Target: Probable acetyltransferase from *Reinekea blandensis*.

Target sequence: MNVVEPSMDMVDAYKDYVQDCFDQGVSHYEEATENPQEALQSIIDAATGENLPEGYLPYKTYFAVEDGQISGAIRYRLGTNEFCENVIGHIGYETRPSRRKAGVATFLYTHVVKNCLHGRALVMCTIDNLGSVKVIESLPHRILGEAYNDHEQAIIRTYEVESPIV

Starting binder, a nanobody numbered sequentially along the chain: EVQLVESGGGLVQPGGSLRLSCTTSTSLIYAEVMGWYRQAPGKQRELVASITRDGSTDYADSMKGRFTISRDNARNTVFLEMNNLTTEDTAVYYCNAKFKADETDKLDYWGQGTQVTVSS

Predicted structure:
Amino acid sequence: MNVVEPSMDMVDAYKDYVQDCFDQGVSHYEEATENPQEALQSIIDAATGENLPEGYLPYKTYFAVEDGQISGAIRYRLGTNEFCENVIGHIGYETRPSRRKAGVATFLYTHVVKNCLHGRALVMCTIDNLGSVKVIESLPHRILGEAYNDHEQAIIRTYEVESPIV
Amino acid sequence: EVQLVESGGGLVQPGGSLRLSCTTSTSLIYAEVMGWYRQAPGKQRELVASITRDGSTDYADSMKGRFTISRDNARNTVFLEMNNLTTEDTAVYYCNAKFKADETDKLDYWGQGTQVTVSS
């Protein structure tokens, strides 16, 4: 299993991945399933800040790839603003629902935290998502708080994490 | 956390007017679409009006010409001006905000609602 940055060579693998996520209830992938080439290009462009709305930060995406298939994705936002600090955090990830979850998420999260972070980052998850809680808490962290989130219809815990190479 | 707080509801006579406000706890520049929805007792929530980040608006057919949606990014507020109200407009009105964090990450937030009652 390797960590890979997005490229257009991966359109078929990306299409298959987002379709699996959408079919299993990851609703934010709906547009990507309709236009996977365009969605993948946007992810590539986002790494340099191209084609992002005003006020939005660049973000890098990393895929976990095994046997030519994407098993999971993680996003890391570069820099910070009000939106990151209060709403979306800096790190978000998901894994292919039809396959093993915990090993892929840990692999991606550990890669980003240990090799990609510049300083501190925020990561958020629902408190009933025990898999994500275990992944995040497997590395040094600080709990900043919990609050009810209308979008998730659940209590969200916010974690602060830092690069071990400060 | 995005919090949406509606205000401006109340009791009004038929033919009257109201202006609803929805204030957000985060900048509206991150909201791709703001909308007003309503729900009358025993009915499903329905779209009233929406406005995109660039100002494009959409209205349900029965609201055209009577209702106006607008946004003020400096005050983090979206407005719904309602004119020529009828008893059929009686409902709880909800503010909705849709955020697109990235190509694959979309968030959908709702306010608690404000009651509008049109009655003689």

Every structure, contact and binding effect described here was predicted by computer; none was measured in a laboratory.

## Step 1: I29F + D108L

Within the binder, the I29F + D108L change was predicted to decrease its affinity for the target by a large margin, so the starting design stayed the running best. I29, in CDR1, had only grazed the target's E54, G55 and Y56. D108, in CDR3, had used its backbone to hydrogen-bond H151 of the target. The model did not settle on a reliable placement for either new side chain. F is bulkier than I, and L lacks D's charge, so either mutation could have been at fault; this step could not separate them.

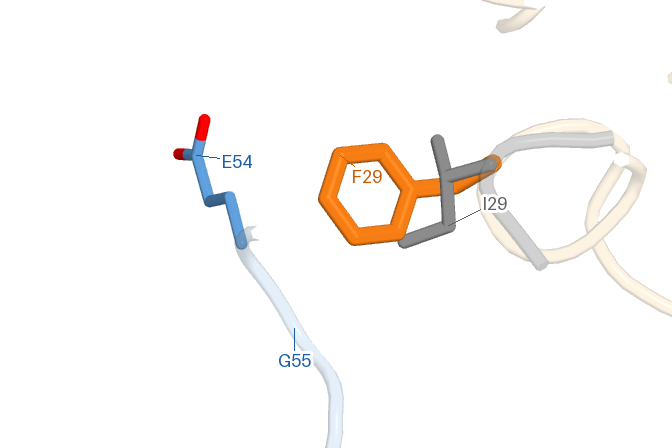
Close-up of I29F beside target residues E54 and G55, with the old side chain in gray, the new one in orange and the target's residues in blue. Only one of the repeated predictions is pictured each time, with dashes for its possible hydrogen bonds; the text counts only contacts that most of the models share.

## Step 2: K106R

The K106R variant: no gain and no loss predicted, and the running best was unchanged. K106 sits in CDR3, where its positive charge formed a salt bridge with the target's E31. R106 kept that salt bridge and added packing and a backbone hydrogen bond to the target's H28. Elsewhere, the binder's R53 lost its hydrogen bond to Y56 of the target. The likely reason for the flat result is that R and K carry the same charge, so the main interaction hardly changed.

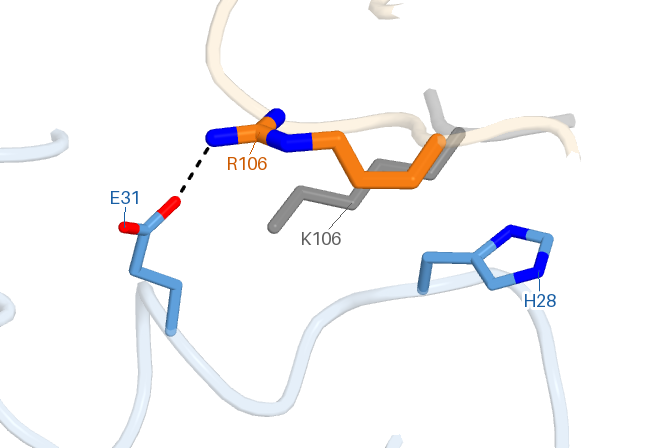
Close-up of K106R with target residues H28 and E31.

## Step 3: Y30I + D108L

Computationally, the binder carrying Y30I + D108L bound far less favorably than the running best, and it was dropped. Y30, in CDR1, had packed against G55, Y56 and F83 of the target, with a backbone hydrogen bond to Y56. D108 had its backbone hydrogen bond to H151. Neither replacement was placed with confidence, so there were no new contacts to read. I has no aromatic ring to offer Y56 and F83, which may have contributed, but D108L was present too and the blame could not be divided.

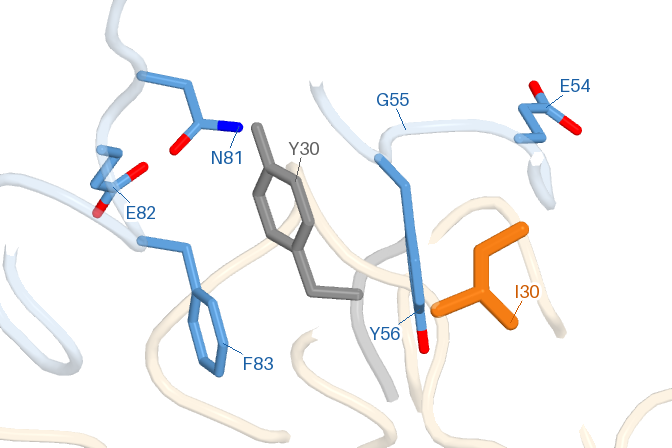
Close-up of Y30I with target residues E54, G55, Y56, N81, E82 and F83.

## Step 4: L107V

The effect of L107V on predicted binding was negative, and the running best stayed in place. L107, in CDR3, had packed against the target's H151. V107 lost that contact and made only a faint one with I88 of the target. The binder's Y109 picked up packing on the target's V87, but this evidently did not compensate in the prediction. The simplest inference is that V, being smaller than L, filled the space beside H151 less well.

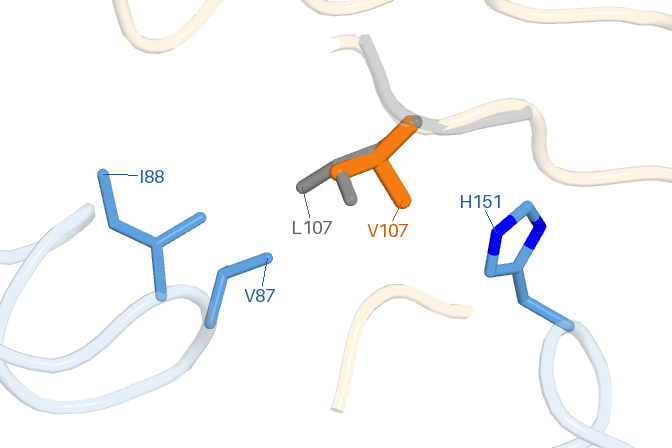
Close-up of L107V with target residues V87, I88 and H151.

## Step 5: A101G + L107Y

The predicted binding outcome for A101G + L107Y, with the running best as the point of comparison, was a loss, so neither mutation was carried forward. Both positions are in CDR3. A101 had packed on the target's I88 and formed a backbone hydrogen bond to R77, while L107 had packed on H151. The new residues had no dependable placement in the model. G removes A's small nonpolar side chain and Y is much larger than L, so either might have disturbed the loop; the pair left that open.

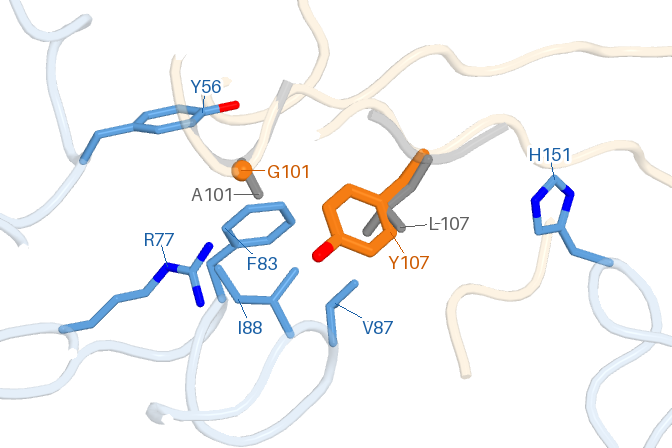
Close-up of A101G and L107Y with target residues Y56, R77, F83, V87, I88 and H151.

## Step 6: A101W

Within the binder, the A101W change was not predicted to alter its affinity for the target noticeably, and the running best remained as it was. W101 kept the packing on the target's I88 and the backbone hydrogen bond to R77, and spread its larger surface over R75 and R77. In exchange, the binder's R53 lost its hydrogen bond to Y56, and D102 lost its salt bridge with R77. The added packing and the lost polar contacts may roughly have cancelled.

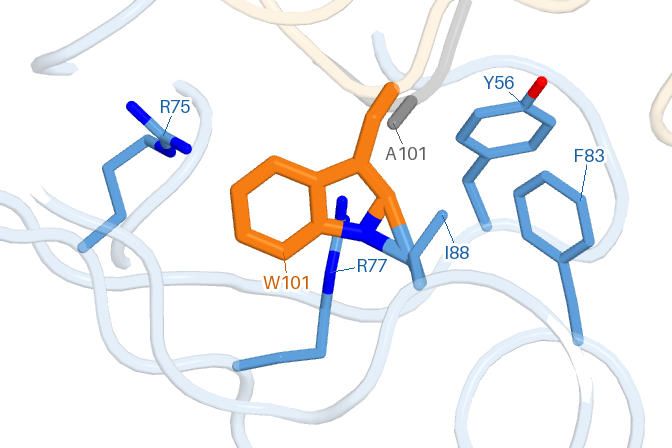
Close-up of A101W with target residues Y56, R75, R77, F83 and I88.

## Step 7: I29F

The I29F variant: dropped, with much worse binding predicted, and the running best held. This was the CDR1 mutation from step 1, now tested alone. I29 had only skimmed E54, G55 and Y56 of the target, and F29 again had no trustworthy placement. The contacts therefore do not explain so large an effect. A plausible inference is that the bulkier aromatic side chain did not fit where I did. I29F was thus enough by itself to harm the prediction, which left the effect of D108L unknown.

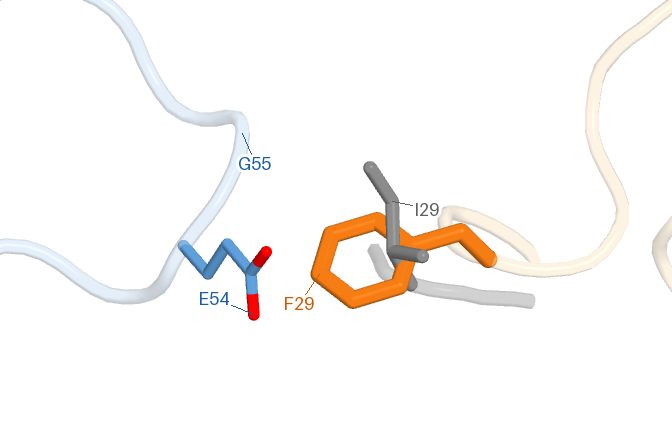
Close-up of I29F with target residues E54 and G55.

## Step 8: K106E

Computationally, the binder carrying K106E bound comparably to the running best, which was kept. The mutation reversed the charge at this CDR3 position. K106's salt bridge with the target's E31 disappeared, and E106 packed against H28 instead. Placing an acid near E31 would normally be expected to cost something, yet no cost was predicted. One inference is that the salt bridge at 106 contributed little in this design, where the binder's K100 also paired with E31.

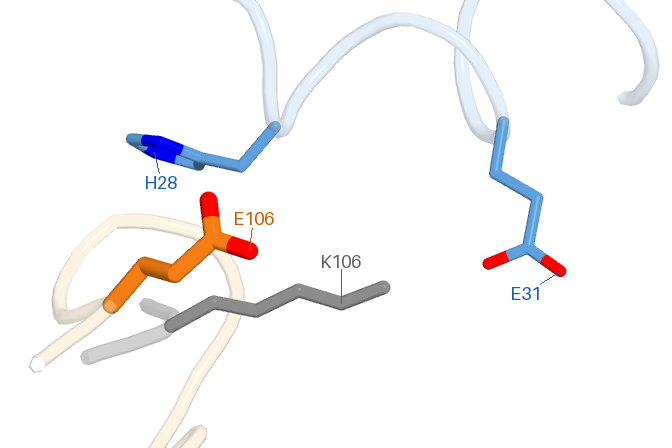
Close-up of K106E with target residues H28 and E31.

## Step 9: D105L

The effect of D105L on predicted binding was positive, and the mutant became the new running best. D105, in CDR3, had made only slight contact with the target's H28 and R77. L105 packed on I88 of the target instead. Some polar contacts were lost: R53 and the backbone of K100 no longer hydrogen-bonded Y56, nor did the backbone of E103 bond Y59. The likely benefit was a nonpolar side chain meeting a nonpolar target residue, in place of a charged one doing little.

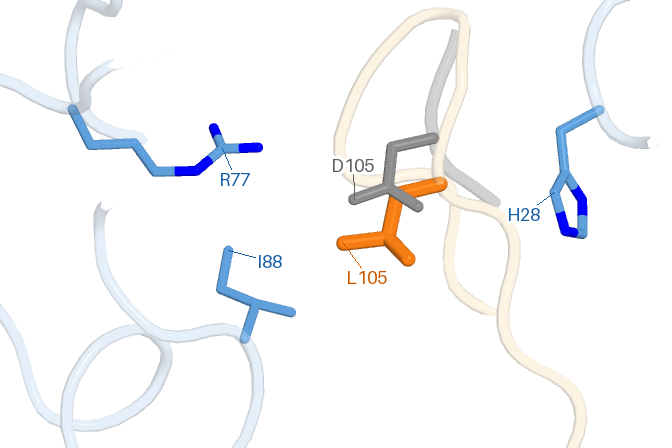
Close-up of D105L with target residues H28, R77 and I88.

## Step 10: V33I + K106R

The predicted binding outcome for V33I + K106R, with the running best as the point of comparison, was a gain, and both mutations were carried forward. Position 33, in CDR1, had no steady target contact before or after. At 106, R kept K's packing on H28 and its salt bridge with E31. The visible change was at the binder's E103, which left the neighborhood of the target's acidic E31, formed a salt bridge with R75 and hydrogen-bonded Y59. T104 lost its hydrogen bond to R75. E103's better-matched charge may explain the gain, but neither mutation could be credited separately.

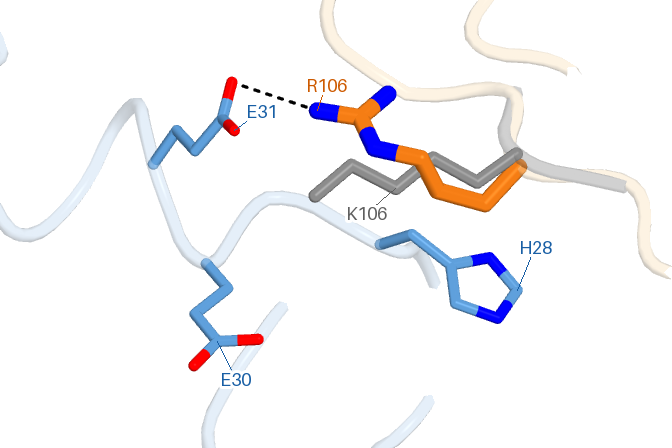
Close-up of K106R with target residues H28, E30 and E31.

## Step 11: T104S

Within the binder, the T104S change was predicted to increase its affinity for the target, and it became the running best. T104, in CDR3, had packed on the target's Y29. S104 kept that packing, hydrogen-bonded R75 and formed a backbone-to-backbone hydrogen bond with H28. Nearby, E103 exchanged its contacts with Y59 and R75 for packing on A39 and a hydrogen bond to S42. S is smaller than T but keeps the hydroxyl, which may have let the loop settle closer while still offering a polar group.

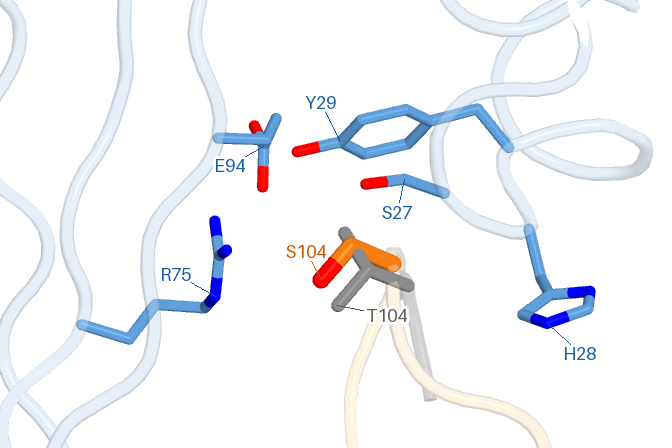
Close-up of T104S with target residues S27, H28, Y29, R75 and E94.

## Step 12: L107Y

The L107Y variant: dropped, with far worse binding predicted, and the running best stood. This mutation had appeared in step 5 beside A101G; here it was alone, on the newer background. L107 had packed on the target's H151, whereas Y107 packed on I88. The binder's L105 lost its own packing on I88, and I29 lost its contact with E54. The larger Y probably crowded L105 away from I88 while leaving H151 uncovered.

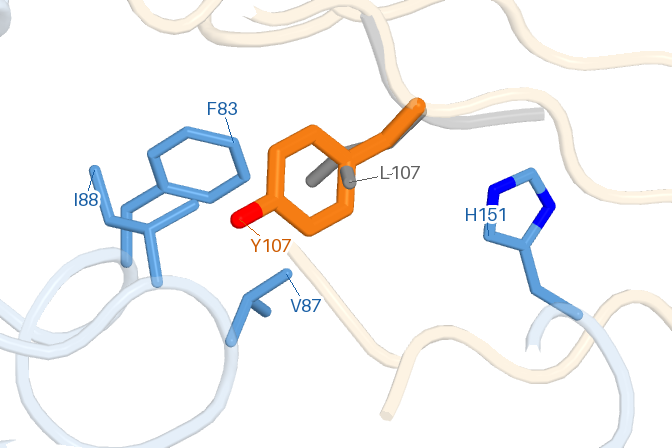
Close-up of L107Y with target residues F83, V87, I88 and H151.

## Step 13: K100E

Computationally, the binder carrying K100E bound much less favorably than the running best, and it was not kept. K100, in CDR3, had formed a salt bridge with the target's E31. E100 lost it, though its backbone hydrogen-bonded Y56. Further away, E1 lost a hydrogen bond to the backbone of D150, I29 its packing on E54, and E103 its packing on A39. The likely cause is charge: the mutation replaced an attraction to E31 with a repulsion.

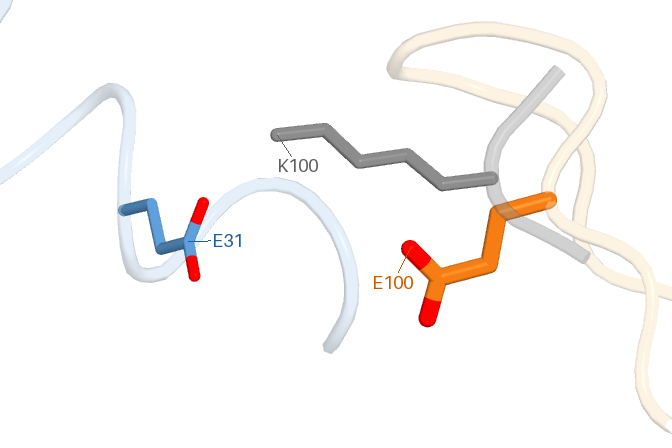
Close-up of K100E with target residue E31.

## Step 14: Y30F + D108S

The effect of Y30F + D108S on predicted binding was strongly negative, and the running best was retained. F30 kept Y30's packing on G55, Y56 and F83 and the backbone hydrogen bond to Y56, but lost its contact with E82. S108 exchanged the backbone bond to H151 for packing on that residue and hydrogen bonds to N149 and D150. The whole binder shifted, and E1 lost its hydrogen bonds to N149 and D150. These local contacts do not readily explain so large a loss, and the two mutations cannot be separated.

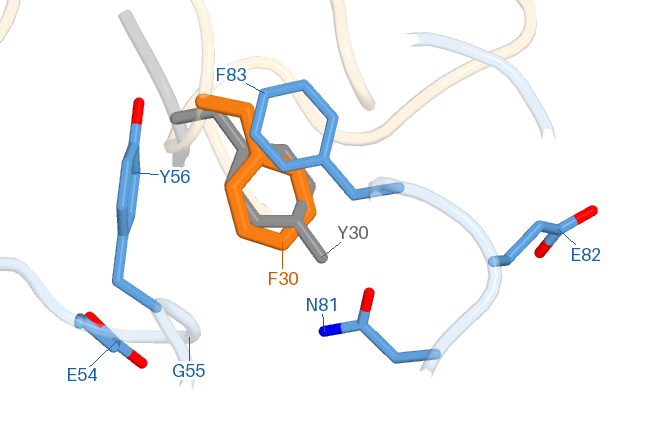
Close-up of Y30F with target residues E54, G55, Y56, N81, E82 and F83.

## Step 15: I29V + Y30G

The predicted binding outcome for I29V + Y30G, with the running best as the point of comparison, was a heavy loss, and both mutations were discarded. V29 still packed on the target's E54, as I29 had. G30 kept only the backbone hydrogen bond to Y56, giving up the packing on G55, Y56, E82 and F83. The binder shifted, and E1 lost its hydrogen bonds to N86, N149 and D150. The missing aromatic side chain at 30 is the likelier cause, though the pair does not prove it.

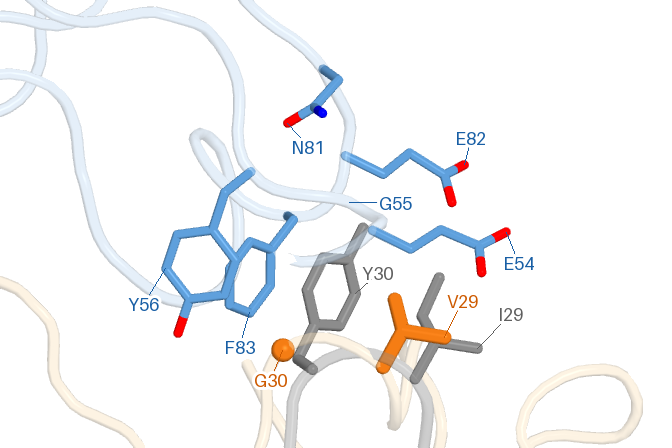
Close-up of Y30G and I29V with target residues E54, G55, Y56, N81, E82 and F83.

## Step 16: Y109M

Within the binder, the Y109M change was predicted to decrease its affinity for the target, and the running best was unchanged. Y109, near the end of CDR3, had packed on H151 and hydrogen-bonded N149 of the target. M109 kept the packing but lost the hydrogen bond, and S104 lost its backbone-to-backbone bond with H28. M has no hydroxyl, so the lost polar contact with N149 is a reasonable explanation.

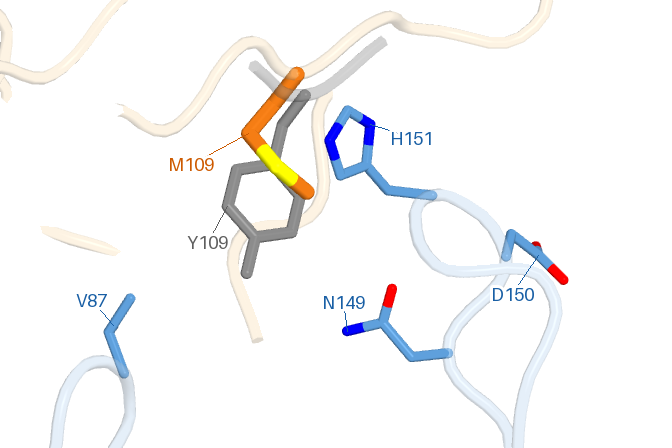
Close-up of Y109M with target residues V87, N149, D150 and H151.

## Step 17: I29G

The I29G variant: dropped, with far worse binding predicted, leaving the running best in place. I29 had packed on the target's E54, and G29 made no steady contact. Neighboring contacts went too: the backbone bond from S27 to E82, Y30's packing on E82, and R106's backbone bond to H151. G has no side chain and makes a backbone more flexible, so the CDR1 loop was probably held less firmly.

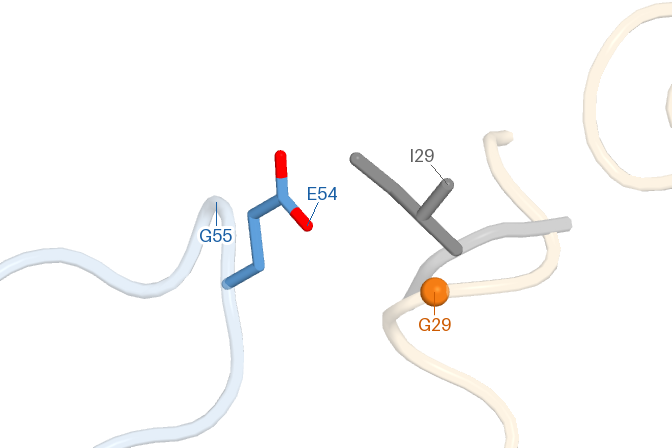
Close-up of I29G with target residues E54 and G55.

## Step 18: R53G + Y109F

Computationally, the binder carrying R53G + Y109F bound unfavorably compared with the running best, and it was dropped. R53, in CDR2, had packed on the target's P53; G53 made no steady contact. F109 kept Y109's packing on H151 but lost the hydrogen bond to N149. D102 gained packing on R75, while I29 lost its contact with E54. F lacks Y's hydroxyl and G lacks any side chain, so both mutations removed something useful, and their shares remain unknown.

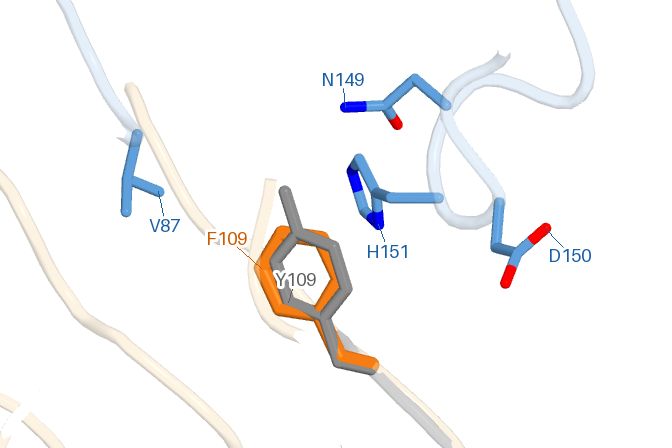
Close-up of Y109F with target residues V87, N149, D150 and H151.

## The final design

The overall best was the design from step 11, carrying V33I, T104S, D105L and K106R. It was predicted to bind far better than the starting design.

Final binder sequence: EVQLVESGGGLVQPGGSLRLSCTTSTSLIYAEIMGWYRQAPGKQRELVASITRDGSTDYADSMKGRFTISRDNARNTVFLEMNNLTTEDTAVYYCNAKFKADESLRLDYWGQGTQVTVSS

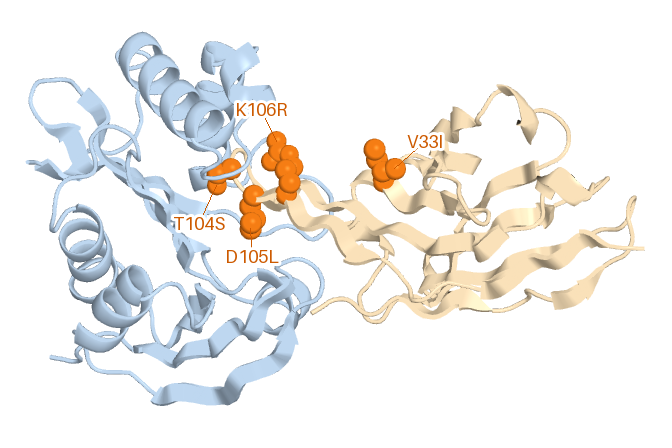
The whole final complex, with the target in pale blue, the binder in pale orange and the side chains that differ from the start as orange spheres.

## What this target wants from a binder

The predictions favor a CDR3 that matches the target's mix of charged and nonpolar patches. Position 100 wants a positive charge facing E31, and an acid there should be avoided. Position 106 is more forgiving: K, R and E came out alike in the starting design, and R's part in the later gain is unresolved because V33I came with it.

Position 105 favors nonpolar L against I88. Position 107 also favors L, beside H151; both the smaller V and the larger Y lost that contact and did worse. Position 104 favors a small side chain with a hydroxyl, with S preferred to T. Position 109 favors Y, which pairs packing on H151 with a hydrogen bond to N149. M lost that bond and did worse, as did F, though F was tried only together with R53G. Position 101 tolerated W as well as A, while G was never tested alone.

In CDR1, the predictions favor keeping I at 29: both bulky F and bare G were strongly unfavorable alone. An aromatic Y at 30 looks valuable for its packing on G55, Y56 and F83, but every change there came with another mutation. The same doubt covers D108 and R53, so keeping them is the cautious choice rather than a demonstrated need.